# Point mutations in a minibinder against a Granulicella mallensis nucleotidyltransferase

A loop tryptophan was the most distinctive residue of the site on the target, a putative nucleotidyltransferase from Granulicella mallensis. The site also included a β-strand, neighboring helices and several charged side chains. All structures and outcomes reported here were computed, not measured at the bench.

Target sequence: MAVSTQPVAARVPPVSDWGVTEERVEEAVRRIIEAADPLRIVVFGSRARGDHRADSDLDLAVMVESLEDTQKVTYHTLEGRRMSVDLLVYSRERHEKFCRSINSVHSYIDREGVVLYERNANRSPSRTAIAQVSGRSRVPELSAA

Starting 63-residue minibinder: MRVYQDERMTLIIDEDENGNFIVFYPMLDDDGISKVGLKALTPAQLREFFRRNPELADLARRQ

Here is the predicted structure of the unmutated complex.
């Protein structure tokens, strides 16, 4: 696969207006809660670690009570959102089964995840956590898009 | 807007006013994890997306 040779400051902009922002994260979380009544919503990946680029996707892990509930987050849940997002939606049972498996995504979620929402601990999403994952990278070179 | 579907996967591709693609992709894999992606991709990024996700490329090609 060819490596791009375009300069960073080229006239062709990145896909703008699809950035991860506090408002967009808040709305996505609200829609997921409404759709699936999840047990927990956790950011993982580069935004959880803080080594993301400004244009990095938002990676969300959505834990639901049962396997049947995994299908409650649909295309319509995120329809109209202008934010690049990847969701993994899985049951509590699956997470508990695999969270101690060293290379599973479930273990990565437990080790590095930033919890945005947890049912029965707090009925509203964490504004501090949302700001953290929506903000600048802790790696200064990566905070410029 | 193009919608590509089979029994397991949904891929929705729309185009914005700048020639970039808005991509929604499949809901459920066979491990019981539901995966949902929403992306805005340039044409070059869409080609790379299909390279990295050959089953979605096959789905789009079949229809």
């Amino acid at each position: 696969m060819a490596v791009s040779t375009q300069p960073v400051a080229a006239r062709v902009p990145p896909v703008s207006d699809w950035g991860v922002t506090e408002e967009r994260v808040e709305e996505a979380v609200r829609r997921i809660i409404e759709a699936a009544d999840p047990l927990r919503i956790v950011v993982f990946g580069s935004r959880a670690r803080g080594d993301h680029r400004a244009d990095s996707d938002l990676d969300l892990a959505v834990m639901v009570e049962s396997l049947e509930d995994t299908q409650k987050v649909t295309y319509h849940t995120l329809e109209g959102r202008r934010m690049s997002v990847d969701l993994l939606v899985y049951s509590r049972e699956r997470h508990e089964k695999f969270c101690r498996s060293i290379n599973s995504v479930h273990s990565y979620i437990d080790r590095e995840g930033v919890v945005l929402y947890e049912r029965n601990a707090n009925r509203s999403p964490s504004r501090t956590a949302i700001a953290q994952v929506s903000g600048r990278s802790r790696v200064p070179e990566l905070s410029a898009a | 807007m193009r919608v590509y579907q089979d029994e397991r996967m949904t891929l929705i591709i729309d185009e914005d006013e700048n020639g970039n693609f808005i991509v929604f992709y499949p809901m459920l894999d066979d491990d019981g994890i539901s995966k949902v992606g929403l992306k805005a991709l340039t044409p070059a990024q869409l080609r790379e997306f299909f390279r990295r996700n050959p089953e979605l490329a096959d789905l789009a090609r079949r229809q």

In the starting model, binder strand 4 paired with the target strand, with backbone hydrogen bonds joining binder S34, V36 and L38 to target V89, L87 and V85, respectively. Each mutant was made from and compared with the best design so far, termed the reference.

## 1. K35R

The K35R mutant was predicted to bind about as strongly as the starting design, which remained the reference. Binder K35, on strand 4, lay against target L88, and arginine did the same. Both side chains have an aliphatic stem beneath a positive tip, which probably let either cover the leucine.

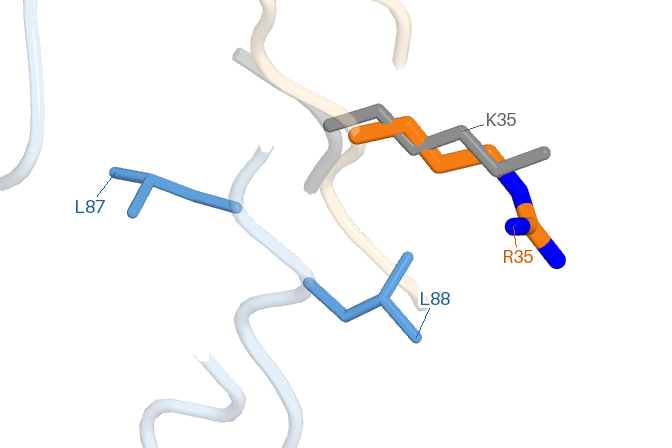
Binder K35R beside target L87 and L88, with the old side chain in gray, the new one in orange and target residues in blue. Only one of the repeated predictions is pictured each time, with dashes for its possible hydrogen bonds; the text follows the consensus of the predictions, so the two can differ.

## 2. R51F

When binding was modelled for R51F, the mutant was level with the reference and was not retained. Binder position 51, in helix 1, had no consistent target contact as arginine or phenylalanine, so the aromatic ring apparently added nothing to the interface.

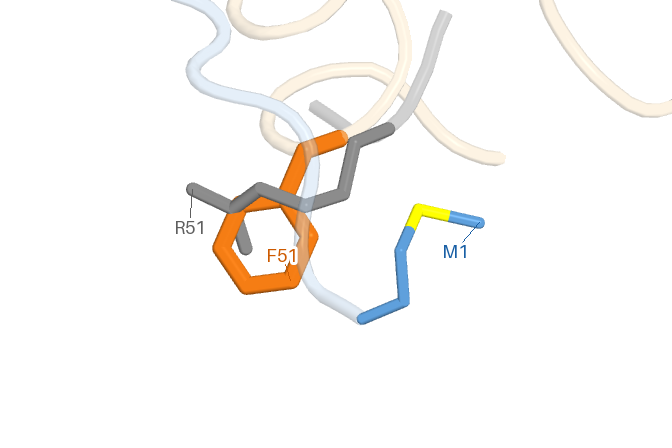
Binder R51F, shown with target M1.

## 3. I12Y

The I12Y mutation left predicted target engagement comparable to the reference and was not kept. Binder I12, on strand 2, rested against target Y75, whereas the new tyrosine found no steady partner. The tolerated loss suggested that this contact contributed little.

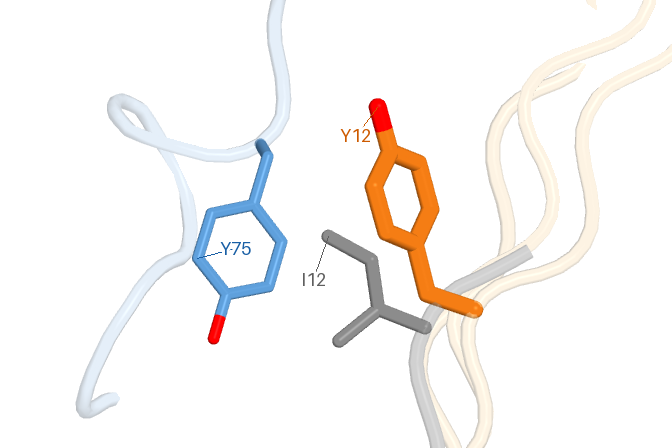
Binder I12Y, shown with target Y75.

## 4. E48R

The E48R mutant was expected to bind about as well as the reference, which was unchanged. Neither side chain at this position in binder helix 1 engaged the target persistently, which may explain why reversing the charge mattered little. Elsewhere, binder L38 lost its contact with target R81 without evident cost.

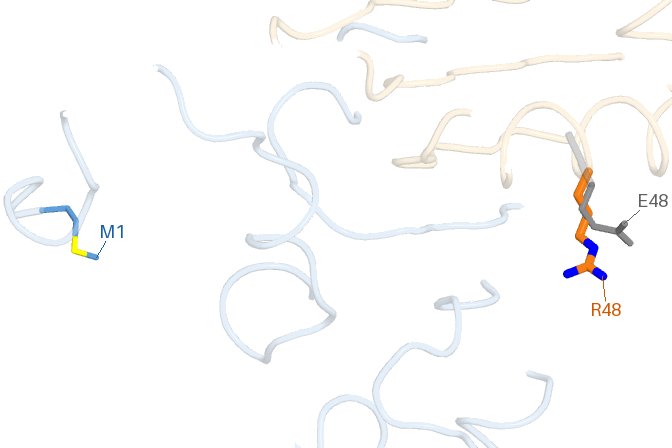
Binder E48R, shown with target M1.

## 5. I33L

Assessed for target binding, I33L was predicted to match the reference and was set aside. Binder I33, on strand 4, contacted target L88 and R94. Leucine kept these partners and also reached target Y90, but the binder shifted and its S34 no longer lay against target T70. The gain and loss may have offset each other.

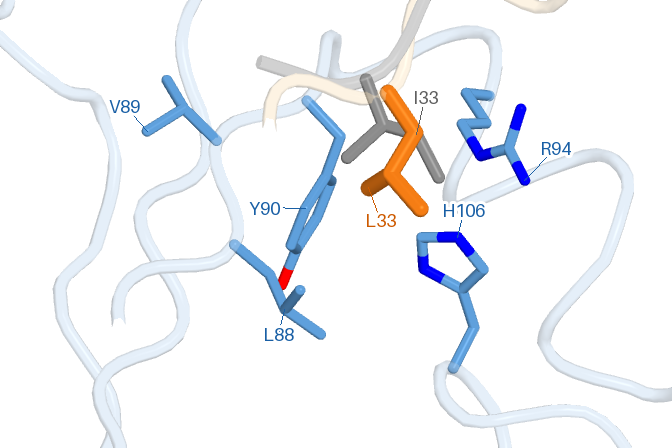
Binder I33L among target L88, V89, Y90, R94 and H106.

## 6. I33T

The I33T mutation improved predicted target engagement, and this mutant became the reference. Threonine preserved the isoleucine's contact with target L88 but gave up that with R94. Binder D31 lost its backbone hydrogen bond to target R94, although its side chain formed a salt bridge with that residue in the new model. Binder L28 gained a contact with target Q71, and the backbone of binder G32 gained a hydrogen bond to target T70.

Threonine retains the β-branching that suits a strand, but is smaller and more polar than isoleucine or leucine. It may therefore have let this end of strand 4 settle closer to the target helix bearing T70 and Q71.

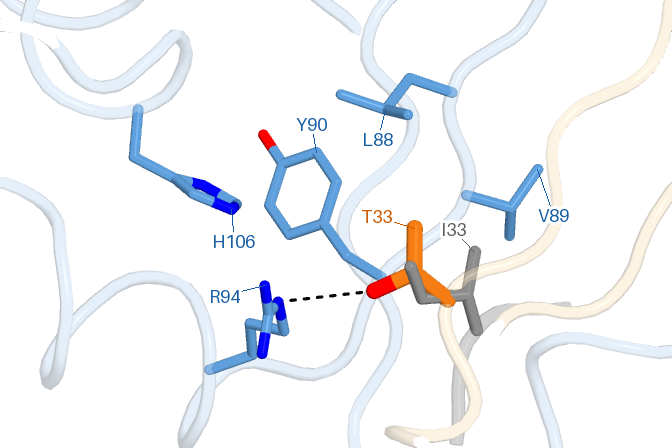
Binder I33T among target L88, V89, Y90, R94 and H106.

## 7. D31E

The D31E mutant was predicted to bind less strongly than the I33T reference and was dropped. In its loop, binder D31 lay against target R94 and formed a salt bridge with it, whereas glutamate only grazed the arginine. Binder L28 also lost target Q71, while binder L38 gained target L78. Because the charge was conserved, the longer side chain probably fitted poorly in this reference's loop geometry.

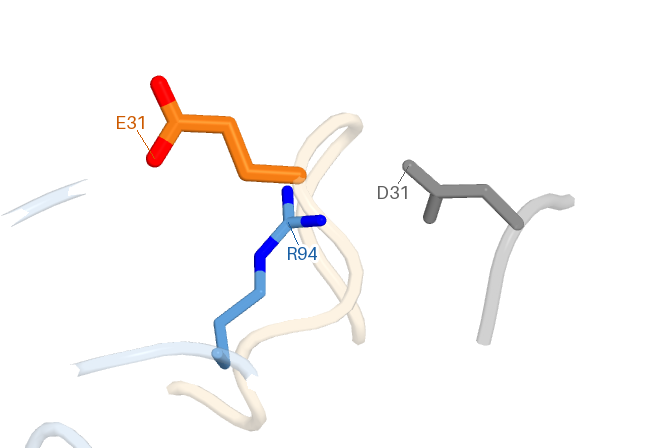
Binder D31E with target R94, with the old binder superposed on the new pose.

## 8. A40W

Modelled binding for A40W was weaker than for the reference, so alanine was kept. Binder A40, on strand 4, sat against target V15 and W18. Tryptophan left V15 and contacted target W18, L78, R81, R82 and M83 in a shifted pose. Although binder L38 gained target L78, binder N20, F24 and L28 parted from target V15, L78 and Q71, respectively. The bulky indole appeared to win its own contacts by displacing the rest of the binder.

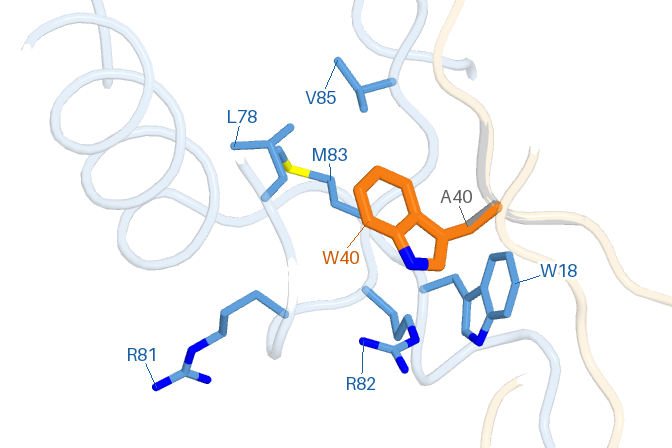
Binder A40W with target W18, L78, R81, R82, M83 and V85, with the old binder overlaid on the new pose.

## 9. V36T

The V36T mutation reduced predicted target engagement and was not carried forward. The backbone hydrogen bond from this strand 4 position to target L87 survived, but the binder moved. Binder F24 and L28 lost target L78 and Q71, respectively, and binder G32 lost its hydrogen bond to target T70, while binder L38 picked up target L78. Threonine resembles valine in shape, so the likely cause was a hydroxyl replacing a methyl group in largely nonpolar surroundings.

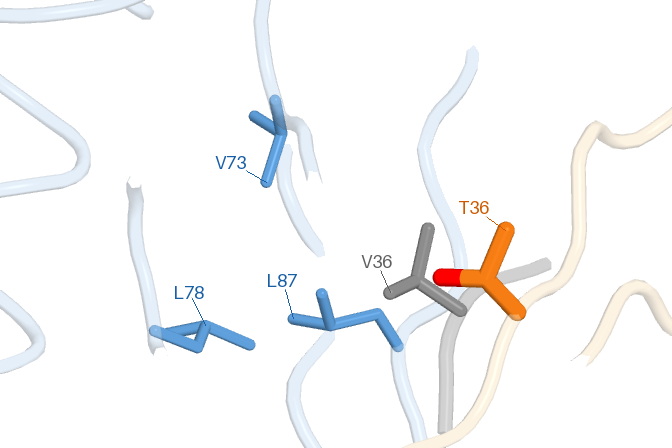
Binder V36T near target V73, L78 and L87.

## 10. K39Q

The K39Q mutant was expected to bind far less strongly than the reference and was rejected. Binder K39, on strand 4, lay against target D57 and formed salt bridges with target D57 and D86. With glutamine, the binder could not be placed reliably on the target. A shorter, neutral amide cannot balance these carboxylates, which suggested that the lysine's charge helped anchor the complex.

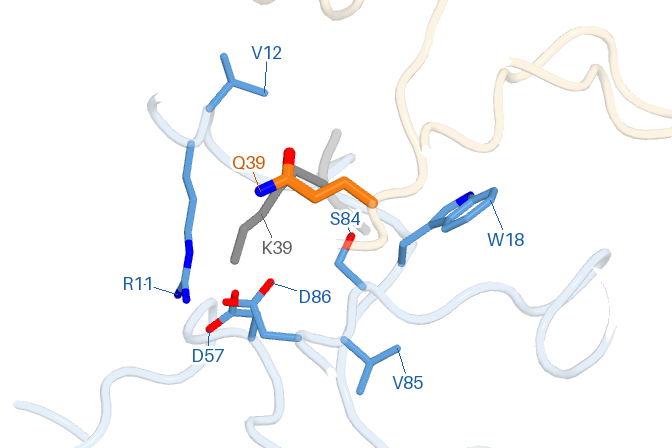
Binder K39Q with target residues including W18, D57, S84 and D86.

## 11. G32W

For G32W, computed binding fell below that of the reference, and glycine was retained. The backbone of binder G32, at the start of strand 4, had been hydrogen-bonded to target T70. Tryptophan lost that bond and leaned on target R94, against which binder D31 no longer packed. Contacts from binder F24 to target L78 and binder L28 to target Q71 also disappeared. The reference arrangement probably depended on glycine's small size or backbone freedom.

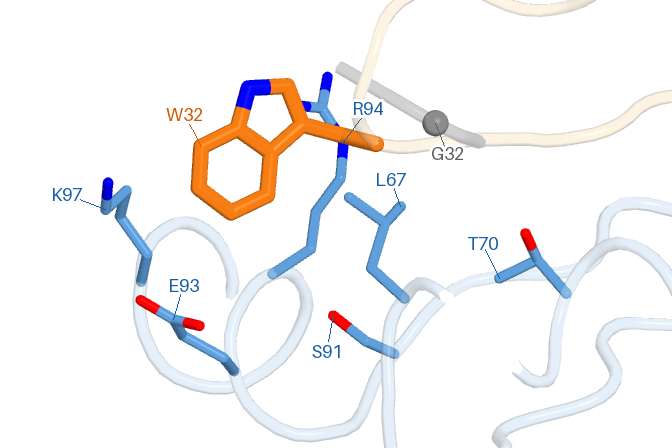
Binder G32W with target residues including L67, T70, E93 and R94.

## 12. R2L

Predicted target engagement declined with R2L, and the reference stood. Binder position 2, on strand 1, had no lasting target contact before or after the mutation. The contacts did not explain the decline.

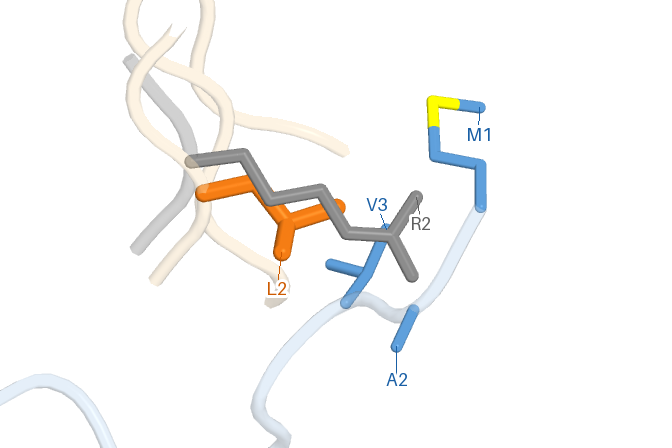
Binder R2L, shown with target M1, A2 and V3.

## 13. D16W

The D16W mutant was predicted to bind much more weakly than the reference and was discarded. Binder D16, on strand 2, only brushed target V15, yet the mutant yielded no dependable binding arrangement. So marginal a contact did not account for the effect. The added bulk or lost charge may have disturbed the binder's fold or its approach to the target loop.

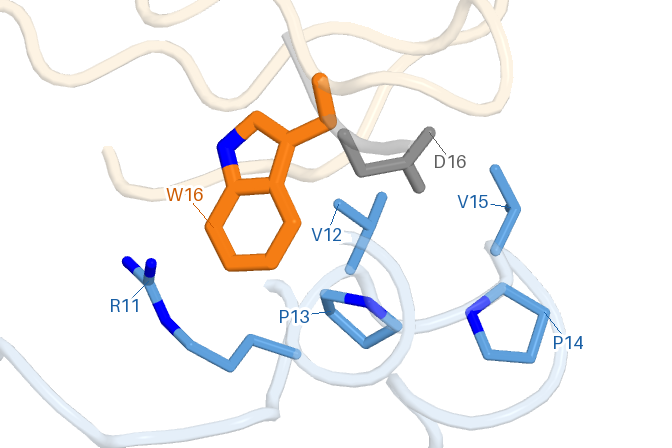
Binder D16W with target R11, V12, P13, P14 and V15.

## 14. P26R

When target binding was computed for P26R, it was far stronger than for the reference, and this mutant, still carrying I33T, became the new reference. Binder P26, on strand 3, had no stable target contact, whereas arginine donated a hydrogen bond to the backbone of target Q71. Binder S34 gained a hydrogen bond to the backbone of target T70, and binder M1 and L38 gained contacts with target Y75 and L78, respectively. Binder N20 and A40 both lost target V15.

Arginine has the reach and donor groups to meet an exposed backbone carbonyl. Removing proline, which lacks a backbone NH and fits β-sheets poorly, may also have regularized strand 3. This mutant did not separate the two effects.

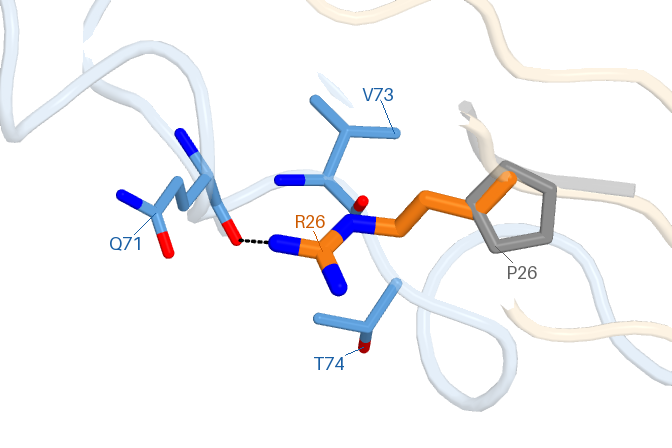
Binder P26R near target Q71, V73 and T74.

## 15. S34V

With S34V, predicted target engagement was similar to that of the new reference, and serine was kept. On binder strand 4, valine maintained the contact with target T70 and the backbone pairing with target V89, but lacked the hydroxyl that had bonded to the T70 backbone. Binder L28 lost target Q71, while binder N20 and A40 regained target V15 and binder V36 reached target V73. The added packing plausibly compensated for the losses.

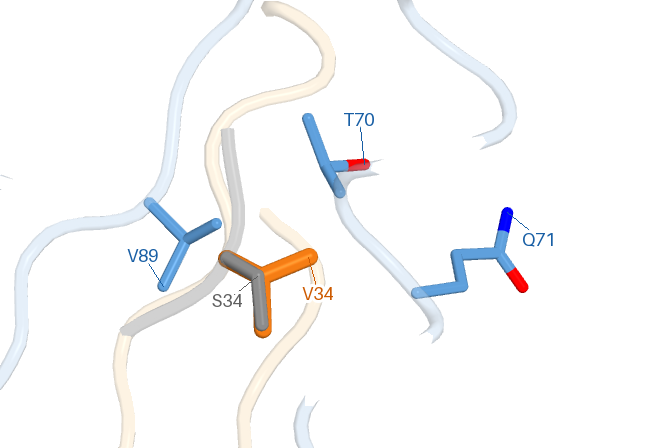
Binder S34V beside target T70, Q71 and V89.

## 16. L38T

The L38T mutant was expected to bind about as strongly as the reference and was not adopted. Binder L38, on strand 4, contacted target W18, L78 and R81. Of these, the shorter threonine kept only L78, but it added a hydrogen bond to the backbone of target M83 and preserved the pairing with target V85. A satisfied hydroxyl may have made up for the reduced nonpolar surface.

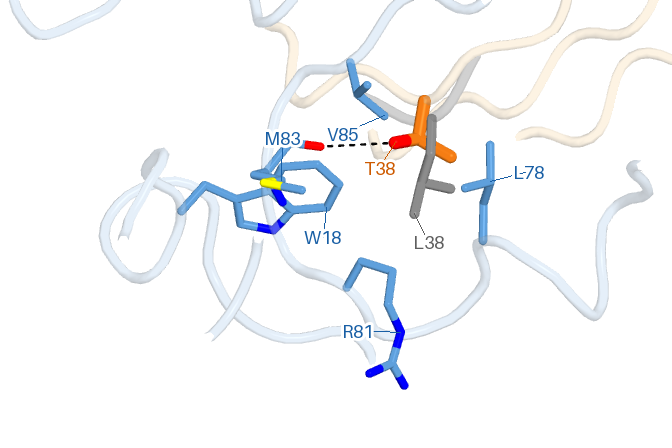
Binder L38T among target W18, L78, R81, M83 and V85.

## 17. N18T

Modelled binding for N18T was on a par with the reference, which stayed in place. Neither asparagine nor threonine in this binder loop held a regular target contact. Nearby, binder N20 regained target V15 with no clear benefit, consistent with a peripheral role for that contact.

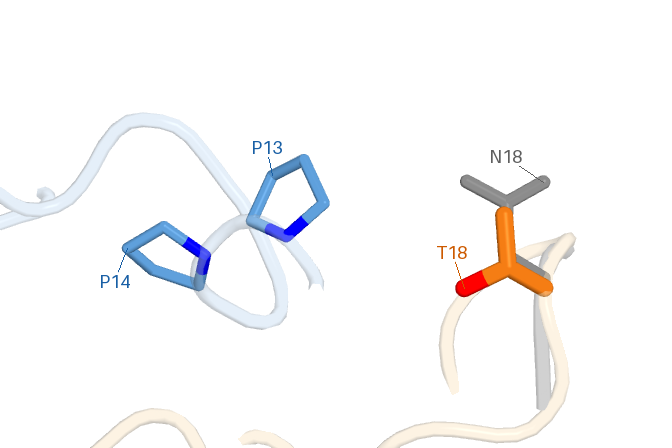
Binder N18T, shown with target P13 and P14.

## 18. D31E in the I33T/P26R reference

In this background, D31E left predicted target engagement about unchanged, and aspartate was retained. Glutamate in the binder loop now preserved both the packing and the salt bridge with target R94, and binder T33 gained a hydrogen bond to the same arginine. The contrast with mutant 7 suggested that P26R had altered the fit enough to accommodate the longer acid.

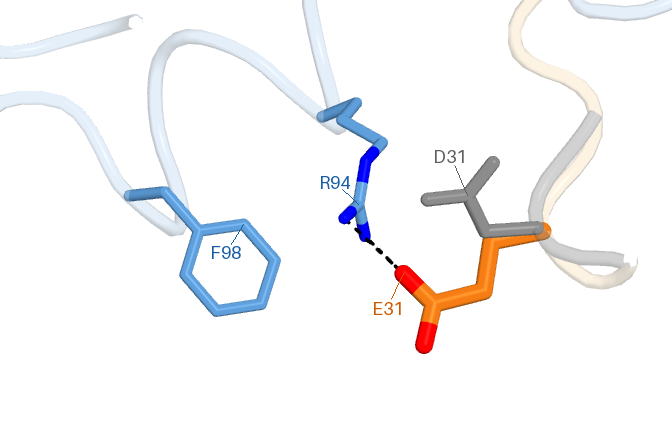
Binder D31E, shown with target R94 and F98.

## Final design and target preferences

The best design was mutant 14, which carried I33T and P26R. It was predicted to bind far more strongly than the starting design, and its interface was modelled with confidence.

Final sequence: MRVYQDERMTLIIDEDENGNFIVFYRMLDDDGTSKVGLKALTPAQLREFFRRNPELADLARRQ

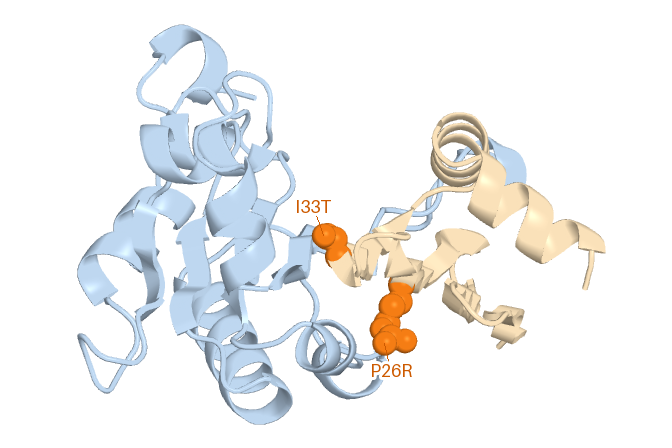
The final complex, with the target in pale blue, the binder in pale orange and the mutated binder side chains R26 and T33 as orange spheres.

The predictions favored a binder strand paired with target V85, L87 and V89 through binder positions 38, 36 and 34, together with a positive side chain at binder position 39 facing target D57 and D86. Alongside this pairing, nonpolar binder residues I22, F24, L38 and A40 covered the patch formed by target W18, Y75 and L78, and binder Y25 hydrogen-bonded to target D86. Toward target T70, Q71 and R94, the favored binder had arginine rather than proline at position 26, glycine at 32 and a small, polar threonine at 33. An acid at binder position 31 paired with target R94, with aspartate doing so in both backgrounds tested.

The predictions argued against neutralizing binder K39, making V36 polar, or placing tryptophan at binder position 16, 32 or 40. They also disfavored binder R2L, for reasons the contacts did not reveal. Binder positions 12, 18, 34, 35, 38, 48 and 51 tolerated the substitutions tried, without a predicted gain in binding.